# Nanobody changes against a Euryhalocaulis flavin reductase

The target is a flavin reductase family protein from Euryhalocaulis, possibly just one domain of it.

Target sequence: MDFTDRDYRDALARYTTGVTVVTAAGEDGGGAGITVNSFSSISLDPPLVSWSLGRDSKRFELFGKADNFAVNVLAHEQEVLAKTMAETTSLDSAAPWEPAKNGAPWILGAVTRLACETYKRVEAGDHVIIIGQVVDYDHRDKPALTYYRSNYGRAESH

The binder is a 120-residue nanobody, numbered sequentially rather than by an antibody scheme.

Starting sequence: QVQLQESGGGLVQAGGSLRLSCAASGSISRINAMGWYRQAPGKQRELVAAINSAGITEYANSVKGRFTISRDNAANTVYLQMNSLKPEDTAVYYCNVFVITRGGKGETYWGQGTQVTVSS

The predicted pose of the binder on its target:
């Protein structure tokens, strides 16, 4: 089947997602981040999650080789942060953070924060699926940021 | 090793104001973020406000518009201006400082806690 890139991306964009910033500490101890909407839970035992990293990302070297990282599920008011970390690497210029137990940055104000150790990397076309084992987490009761048809929104339950 | 000196708490009537301060001293290589958490009896410690070295802030929703965090980087001091105080703001307030060490690892330091009591 022959796909046009734009139409296919438009079809995929109709699946509403949350928004995360995946974070890691750089060699200088500064925070680095990358906005993704590909986060998924996988397993409860062991506790596994995944996200996808583009092979052509400028941040591929940092995140593709990271043994420790964090996943920060963004709150609805963190739209500016989501936009910033989609385009730039430096978390220190974008948001205050604190170290998780594994040293990866936990962004202050996020809805859910996961500290992860890289479990497996799976090549998948033009991406690598990064699977992390969750070693610590917290969460708080806030509406999450959503992404639908290239628009940010707010998650609320009926 | 980092030492934190907190001040500014106390008893205040609802609608009043208080200003908390926290000065960090000692063997400080690089302060990344400073902030305030609070804990009321029987409750979990929660973020109130934080500010990083670039001046970017985060506030708990319950205090937005009423509290303002600021920092003096030269003095390694963080301030929390607390206006329009409510009885629900009654808690012990803890200064928190996140320092990046020379090896690139982060260390977190906590103040002793400062009681804030807001009476109706």
């Amino acid at each position: 089947m022959d796909f046009t890139d734009r139409d296919y991306r438009d079809a995929l964009a109709r699946y509403t997602t949350g928004v995360t910033v995946v974070t890691a500490a750089g060699e200088d101890g500064g925070g680095a981040g990358i906005t993704v909407n590909s986060f998924s839970s996988i397993s409860l035992d062991p506790p596994l999650v995944s996200w996808s990293l583009g092979r052509d990302s400028k941040r591929f070297e940092l995140f593709g080789k990271a043994d420790n990282f964090a996943v920060n599920v963004l709150a609805h008011e963190q739209e500016v942060l989501a936009k910033t970390m989609a385009e730039t690497t430096s978390l220190d210029s974008a948001a205050p953070w604190e170290p998780a137990k594994n040293g990866a940055p936990w962004i202050l104000g996020a809805v859910t924060r996961l500290a992860c150790e890289t479990y497996k990397r799976v090549e998948a076309g033009d991406h690598v699926i990064i699977i992390g084992q969750v070693v610590d987490y917290d969460h708080r009761d806030k509406p999450a940021l959503t992404y639908y048809r290239s628009n940010y929104g707010r998650a609320e339950s009926h | 090793q980092v030492q934190l000196q907190e001040s500014g708490g106390g008893l205040v009537q609802a609608g009043g104001s208080l200003r908390l301060s926290c000065a960090a001293s000692g063997s400080i290589s690089r302060i990344n973020a400073m902030g305030w958490y609070r804990q009321a009896p029987g409750k979990q410690r929660e973020l109130v406000a934080a500010i990083n070295s670039a001046g970017i802030t985060e506030y708990a929703n319950s205090v937005k518009g009423r509290f303002t965090i600021s920092r003096d980087n030269a003095a390694n001091t963080v301030y929390l201006q607390m206006n329009s105080l409510k009885p629900e703001d009654t808690a012990v307030y803890y200064c928190n400082v996140f320092v990046i060490t020379r090896g690139g690892k982060g260390e977190t330091y906590w103040g002793q806690g400062t009681q804030v009591t807001v009476s109706s």

The site on the target includes Asp28 to Gly30, a stretch from Asp92 to Pro99 that runs from helix into strand, and a loop bearing Leu108 and Gly109. All structures and outcomes here are computed predictions, and none is measured. Each candidate changes the running best and is compared with it.

## Glutamate 107 to valine

What does valine do at this CDR3 position?

Prediction: The candidate is superior by the score and becomes the running best. Neither side chain keeps steady contact with the target, although binder Leu47 now rests against target Leu108. Removing a negative charge may suit this acidic site, but the contacts leave the cause open.

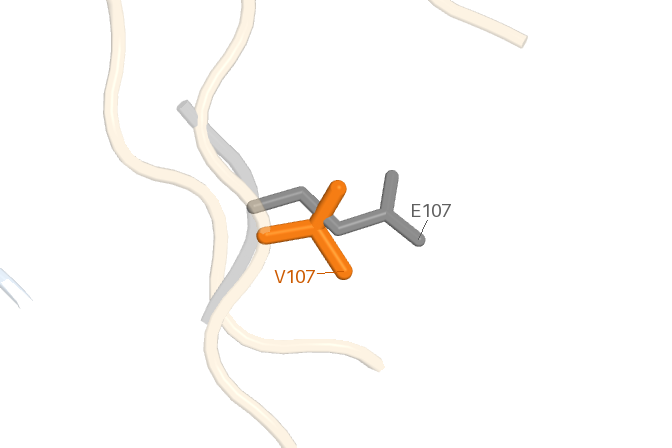
Glutamate 107 to valine, with the old side chain gray and the new one orange; target residues, blue in close-ups, are too distant to appear. Only one of the repeated predictions is pictured each time, with dashes for its possible hydrogen bonds; a bond that most other predictions lack is treated as absent in the text.

## Isoleucine 100 to valine

How does CDR3 fare with one carbon fewer here?

Prediction: It is far inferior by the score, so Ile100 stays. Both residues lie against target Gly29, and binder Asn52 even gains a hydrogen bond to the backbone of target Ala95. The contacts do not account for so large a loss.

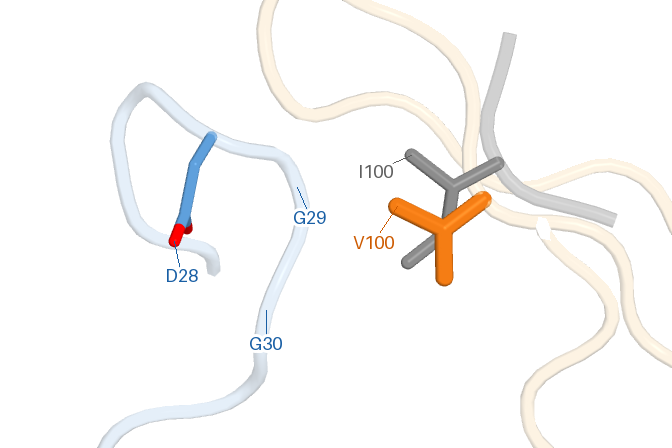
Isoleucine 100 to valine, beside target Asp28, Gly29 and Gly30.

## Alanine 33 to threonine

What follows from adding a hydroxyl group in CDR1?

Prediction: Threonine is superior by the score and is carried forward. Alanine only grazes target Trp97, whereas threonine hydrogen-bonds to its backbone. A short polar side chain probably suits the exposed backbone of this strand.

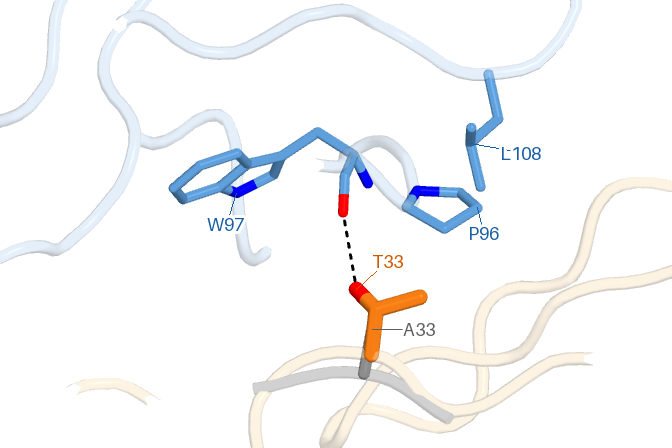
Alanine 33 to threonine, near target Pro96, Trp97 and Leu108.

## Alanine 50 to lysine and isoleucine 100 to valine

How does lysine in CDR2 combine with valine in CDR3?

Prediction: By the score, the pair is far inferior and is dropped. Binder Ala50 and Ile100 previously meet target Pro96 and Gly29, respectively, but this candidate cannot be placed reliably on the target. Valine is costly by itself, so lysine's share is unknown.

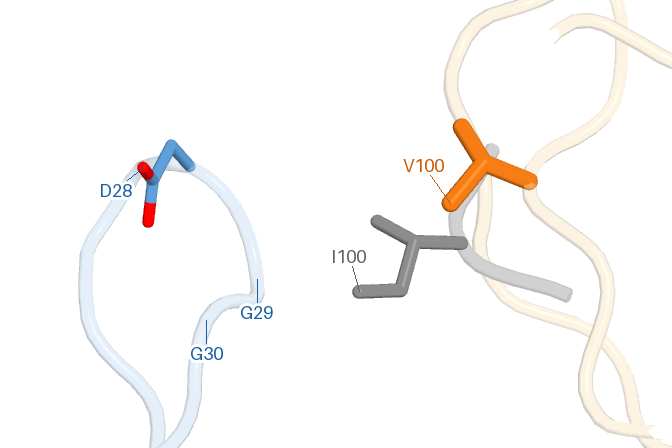
Isoleucine 100 to valine, laid onto the earlier design's pose near target Asp28, Gly29 and Gly30.

## Isoleucine 56 to leucine and glycine 106 to tyrosine

What happens with leucine in CDR2 and an aromatic ring in CDR3?

Prediction: This candidate is superior by the score, and both changes enter the running best. Leu56 keeps isoleucine's contact with target Ser93 and Ala94 but leaves Pro96. Where glycine only brushes target Pro99, Tyr106 lies against target Gly29, Trp97, Pro99 and Gly103 and hydrogen-bonds to the Gly29 backbone.

Binder Arg30 also gains a salt bridge with target Asp28, and binder Phe98 meets target Glu98. A flat ring plausibly suits a patch of glycine, proline and tryptophan, but neither change is tested alone.

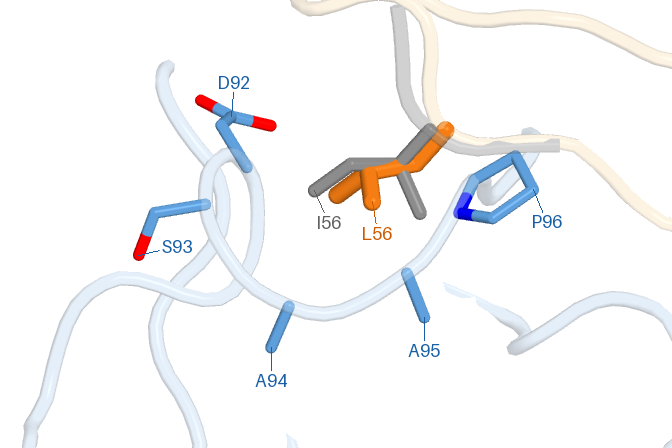
Isoleucine 56 to leucine, beside target Asp92 to Pro96.

## Leucine 56 to histidine

What does a polar ring do at this CDR2 position?

Prediction: The score is about level, and Leu56 remains. Histidine keeps leucine's contacts, hydrogen-bonds to the backbones of target Ser93 and Ala94, and reaches target Ala95. Binder Asn32 gains contact with target Trp97, and binder Asn52 bonds to the target's Ala95 backbone. The new bonds may merely replace bonds to water.

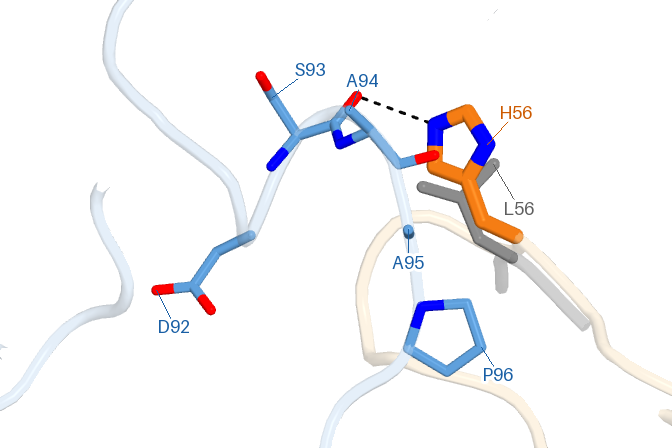
Leucine 56 to histidine, beside target Asp92 to Pro96.

## Alanine 50 to lysine and isoleucine 100 to asparagine

How do a charge in CDR2 and an amide in CDR3 fare together?

Prediction: They are far inferior by the score, and neither is kept. In the running best, binder Ala50 skims target Pro96 and Leu108, and Ile100 covers target Gly29. The candidate has no dependable modelled arrangement. Lysine may be too bulky for alanine's space, though it is never tested separately.

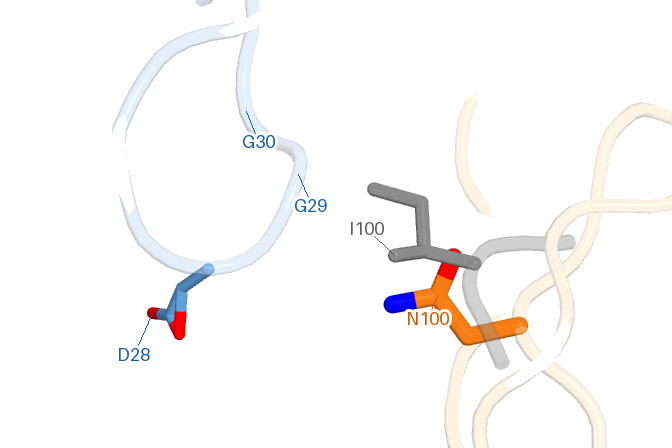
Isoleucine 100 to asparagine, laid onto the earlier design's pose near target Asp28, Gly29 and Gly30.

## Isoleucine 100 to glutamine

What about a longer, polar side chain here?

Prediction: Glutamine is inferior by the score and is set aside. It still touches target Gly29, but binder Arg30 loses its salt bridge with target Asp28, and binder Tyr106 leaves target Gly103. Since valine also loses ground, the position seems to need both isoleucine's reach and its nonpolar character.

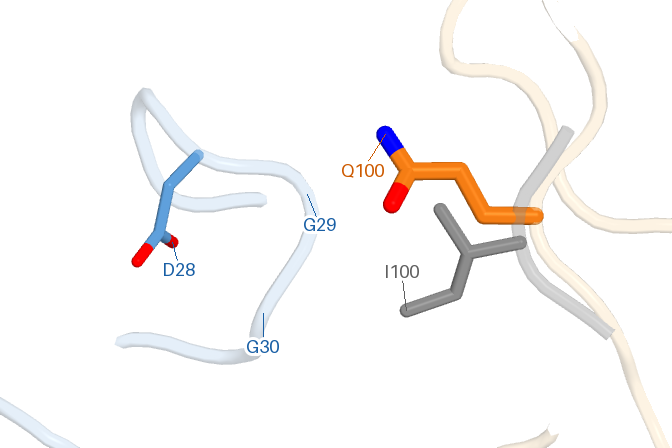
Isoleucine 100 to glutamine, beside target Asp28, Gly29 and Gly30.

## Phenylalanine 98 to leucine

How does an aliphatic side chain compare with this CDR3 ring?

Prediction: The score marks leucine as inferior, so Phe98 stays. Phenylalanine spans target Trp97, Glu98 and Pro99, while leucine misses Glu98. Binder Tyr106 gains a bond to the backbone of target Gly30 but leaves target Gly103, and the salt bridge to target Asp28 disappears. The broader ring probably covers this strand more fully.

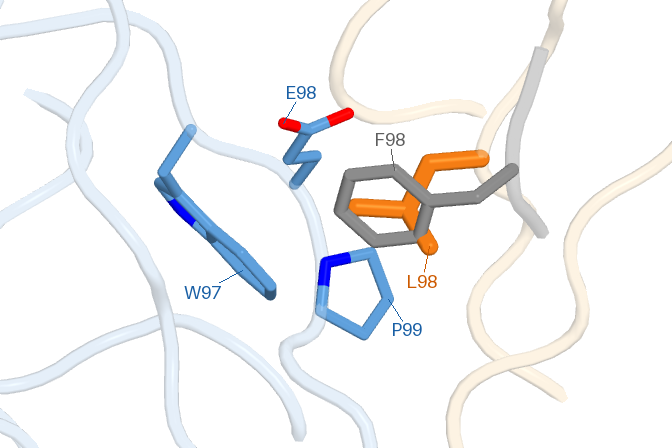
Phenylalanine 98 to leucine, against target Trp97, Glu98 and Pro99.

## Tyrosine 106 to aspartate

What does a short acid do in this part of CDR3?

Prediction: The result is far inferior by the score and is not retained. Of tyrosine's contacts, aspartate keeps only target Pro99. Binder Arg30 loses its salt bridge, and binder Asn32 loses a hydrogen bond to target Asp92. Beyond the lost coverage, a negative charge may be unwelcome at a site containing target Asp28 and Glu98.

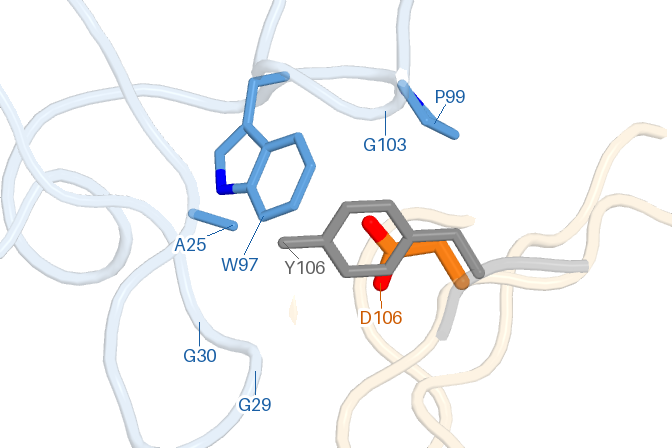
Tyrosine 106 to aspartate, near target Gly29, Trp97, Pro99 and Gly103.

## Glycine 104 to alanine

Does a methyl group matter at this CDR3 position?

Prediction: The two are roughly tied by the score, and Gly104 stays. Glycine lightly touches target Asp28 and Gly29, whereas alanine settles against Asp28. A methyl group beside a charged residue probably adds little.

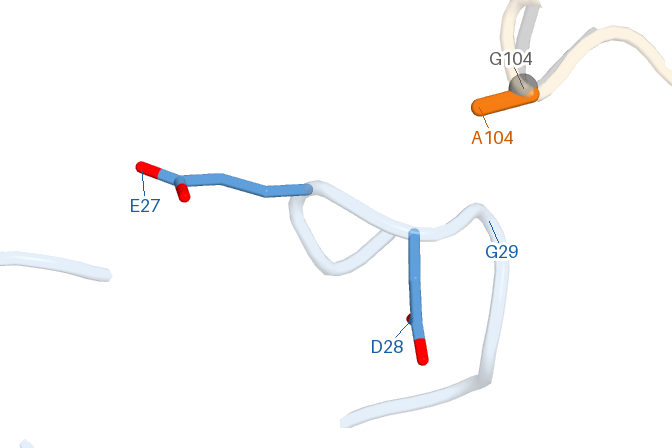
Glycine 104 to alanine, near target Glu27, Asp28 and Gly29.

## Arginine 30 to leucine and phenylalanine 98 to asparagine

What comes of making CDR1 less polar and CDR3 more so?

Prediction: The combination is far inferior by the score and is discarded. Leu30 has no lasting contact, giving up arginine's salt bridge and backbone hydrogen bond with target Asp28. Asn98 still meets target Glu98 and Pro99 but trades ring contact with target Trp97 for a backbone bond. Binder Asn32, Ile100 and Tyr106 lose contacts with target Asp92, Gly29 and Gly103, respectively. The loss cannot be divided between the changes.

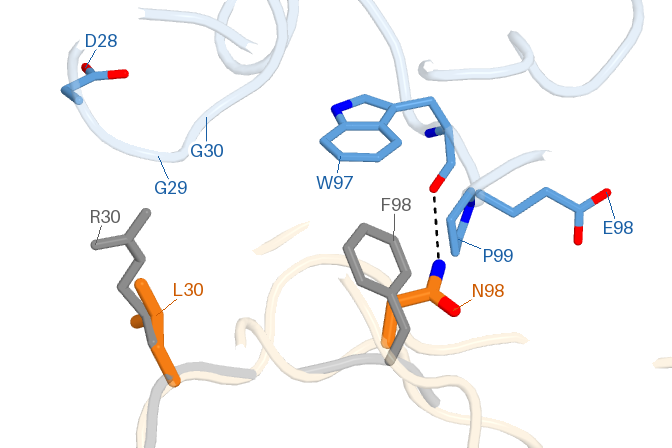
Arginine 30 to leucine and phenylalanine 98 to asparagine, near target Asp28 to Gly30 and Trp97 to Pro99.

## Arginine 30 to tyrosine

How does tyrosine compare with arginine in CDR1?

Prediction: It is inferior by the score, leaving Arg30 in place. Both links to target Asp28 vanish, and tyrosine finds no steady partner. A long, positive side chain likely suits this acidic loop better.

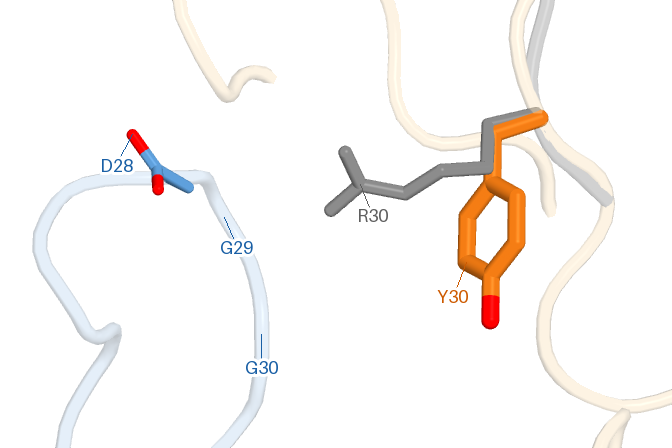
Arginine 30 to tyrosine, near target Asp28, Gly29 and Gly30.

## Asparagine 32 to tyrosine

What effect does a larger residue have at this CDR1 position?

Prediction: By the score, tyrosine is far inferior, so Asn32 remains. Asparagine hydrogen-bonds to target Asp92. Tyrosine instead bonds to the backbone of target Gly29 and presses against target Gly29, Gly30, Asp92 and Trp97. Meanwhile binder Arg30 loses its salt bridge and binder Tyr106 leaves target Gly103, suggesting that the added ring crowds its neighbors.

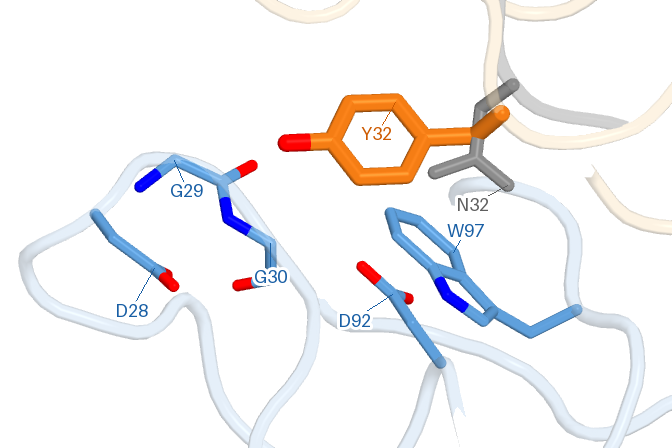
Asparagine 32 to tyrosine, near target Gly29, Gly30, Asp92 and Trp97.

## Threonine 33 to asparagine

How does an amide compare with the hydroxyl here?

Prediction: Asparagine proves inferior by the score, and Thr33 is kept. The bond to the backbone of target Trp97 gives way to glancing contact with target Pro96, Trp97 and Leu108. Binder Asn32 also loses its bond to target Asp92. Threonine's geometry seems to matter more than polarity alone.

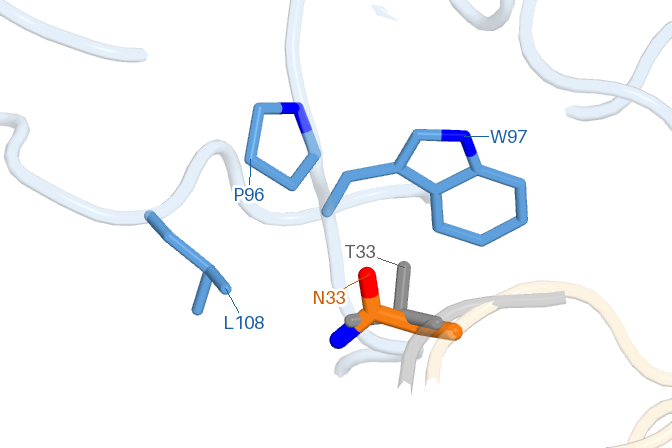
Threonine 33 to asparagine, near target Pro96, Trp97 and Leu108.

## Isoleucine 100 to glutamine and tyrosine 106 to threonine

What do these two polar changes do to CDR3?

Prediction: Together they are far inferior by the score and are dropped. Gln100 keeps contact with target Gly29 and adds a backbone hydrogen bond there. Thr106 gives up tyrosine's broad coverage and only skims target Trp97 and Pro99. Glutamine alone costs less, so threonine appears to deepen the loss.

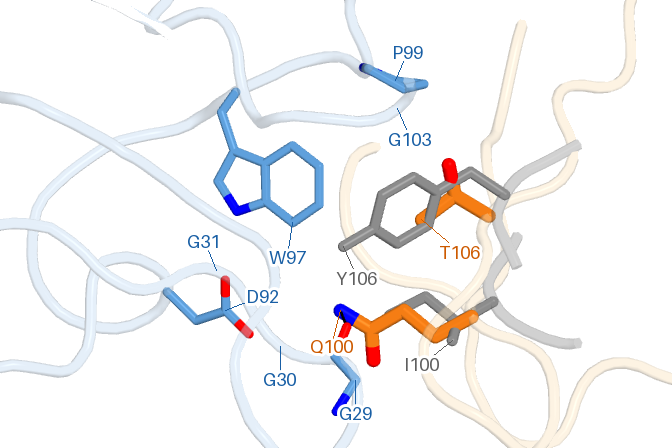
Isoleucine 100 to glutamine and tyrosine 106 to threonine, near target Gly29, Asp92, Trp97 and Pro99.

## Leucine 56 to glutamine and tyrosine 106 to serine

How does an amide in CDR2 pair with a small hydroxyl residue in CDR3?

Prediction: The candidate is about even by the score, and the running best stands. Position 56 shifts from target Ser93 and Ala94 to Ala94 and Ala95, while Ser106 retains only target Pro99. Binder Asn52 gains a bond to the backbone of target Ala95, and Arg30 loses its salt bridge. The contacts do not explain the tie. Glutamine may compensate, or the tyrosine ring and salt bridge may be dispensable in this setting.

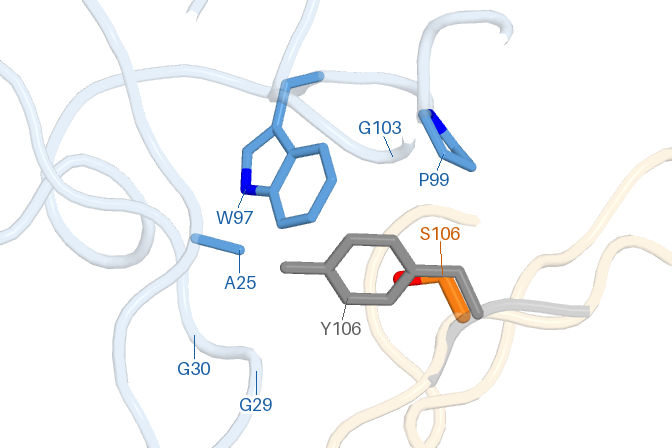
Tyrosine 106 to serine, near target Gly29, Trp97, Pro99 and Gly103.

## Leucine 56 to arginine

What does a positive charge do at this CDR2 position?

Prediction: The score is essentially unchanged, so Leu56 stays. Leucine rests on target Ser93 and Ala94, while arginine bonds to the Ser93 backbone and lies along target Ala94 and Ala95. Binder Asn52 again bonds to the Ala95 backbone. Like the histidine result, this suggests a tolerant position.

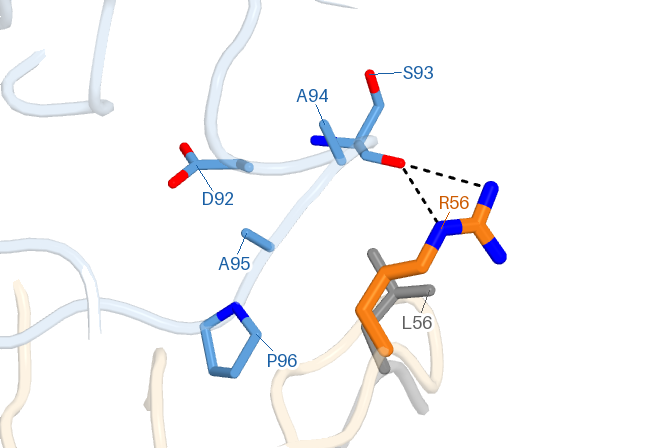
Leucine 56 to arginine, beside target Asp92 to Pro96.

## The overall best design

The overall best carries alanine 33 to threonine, isoleucine 56 to leucine, glycine 106 to tyrosine and glutamate 107 to valine. It is far superior to the start by the score, and its interface is predicted with confidence.

Final sequence: QVQLQESGGGLVQAGGSLRLSCAASGSISRINTMGWYRQAPGKQRELVAAINSAGLTEYANSVKGRFTISRDNAANTVYLQMNSLKPEDTAVYYCNVFVITRGGKYVTYWGQGTQVTVSS

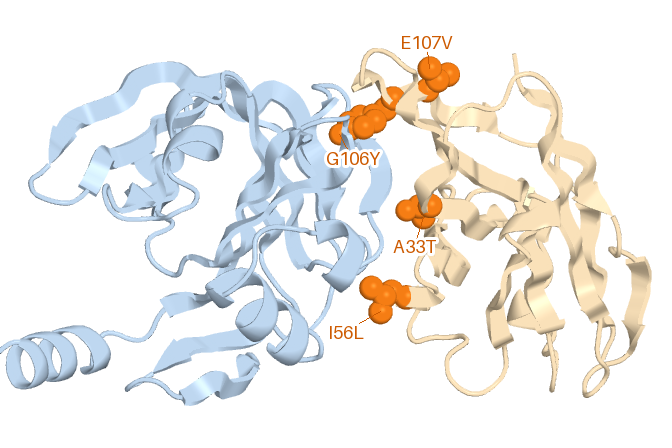
The final complex, with the target pale blue, the binder pale orange and side chains that differ from the start as orange spheres.

## What this target wants from a binder

The predictions favor covering target Gly29 and Trp97 to Pro99 with isoleucine at binder position 100 and phenylalanine at 98. Tyrosine at binder position 106 extends that cover, although serine holds level when paired with Gln56. In CDR1, they favor arginine at 30 for target Asp28, a compact asparagine at 32 for target Asp92, and threonine at 33 for the target's Trp97 backbone.

Modelled support, not probed by any change, comes from binder Tyr37 with target Glu98, binder Leu47 with target Leu108, and binder Asn52 with target Asp92 and Pro96. Binder Glu58 and Lys64 form salt bridges with target Lys142 and Glu77, respectively. Binder position 56 accepts varied side chains, and 104 accepts alanine.

The predictions argue against acids at binder positions 106 and 107, a bulky ring at 32, and shorter or polar replacements at 98 and 100. Lysine at 50 is suspect, though never isolated. Extra contacts alone are a poor guide, especially when they come at the expense of neighboring ones.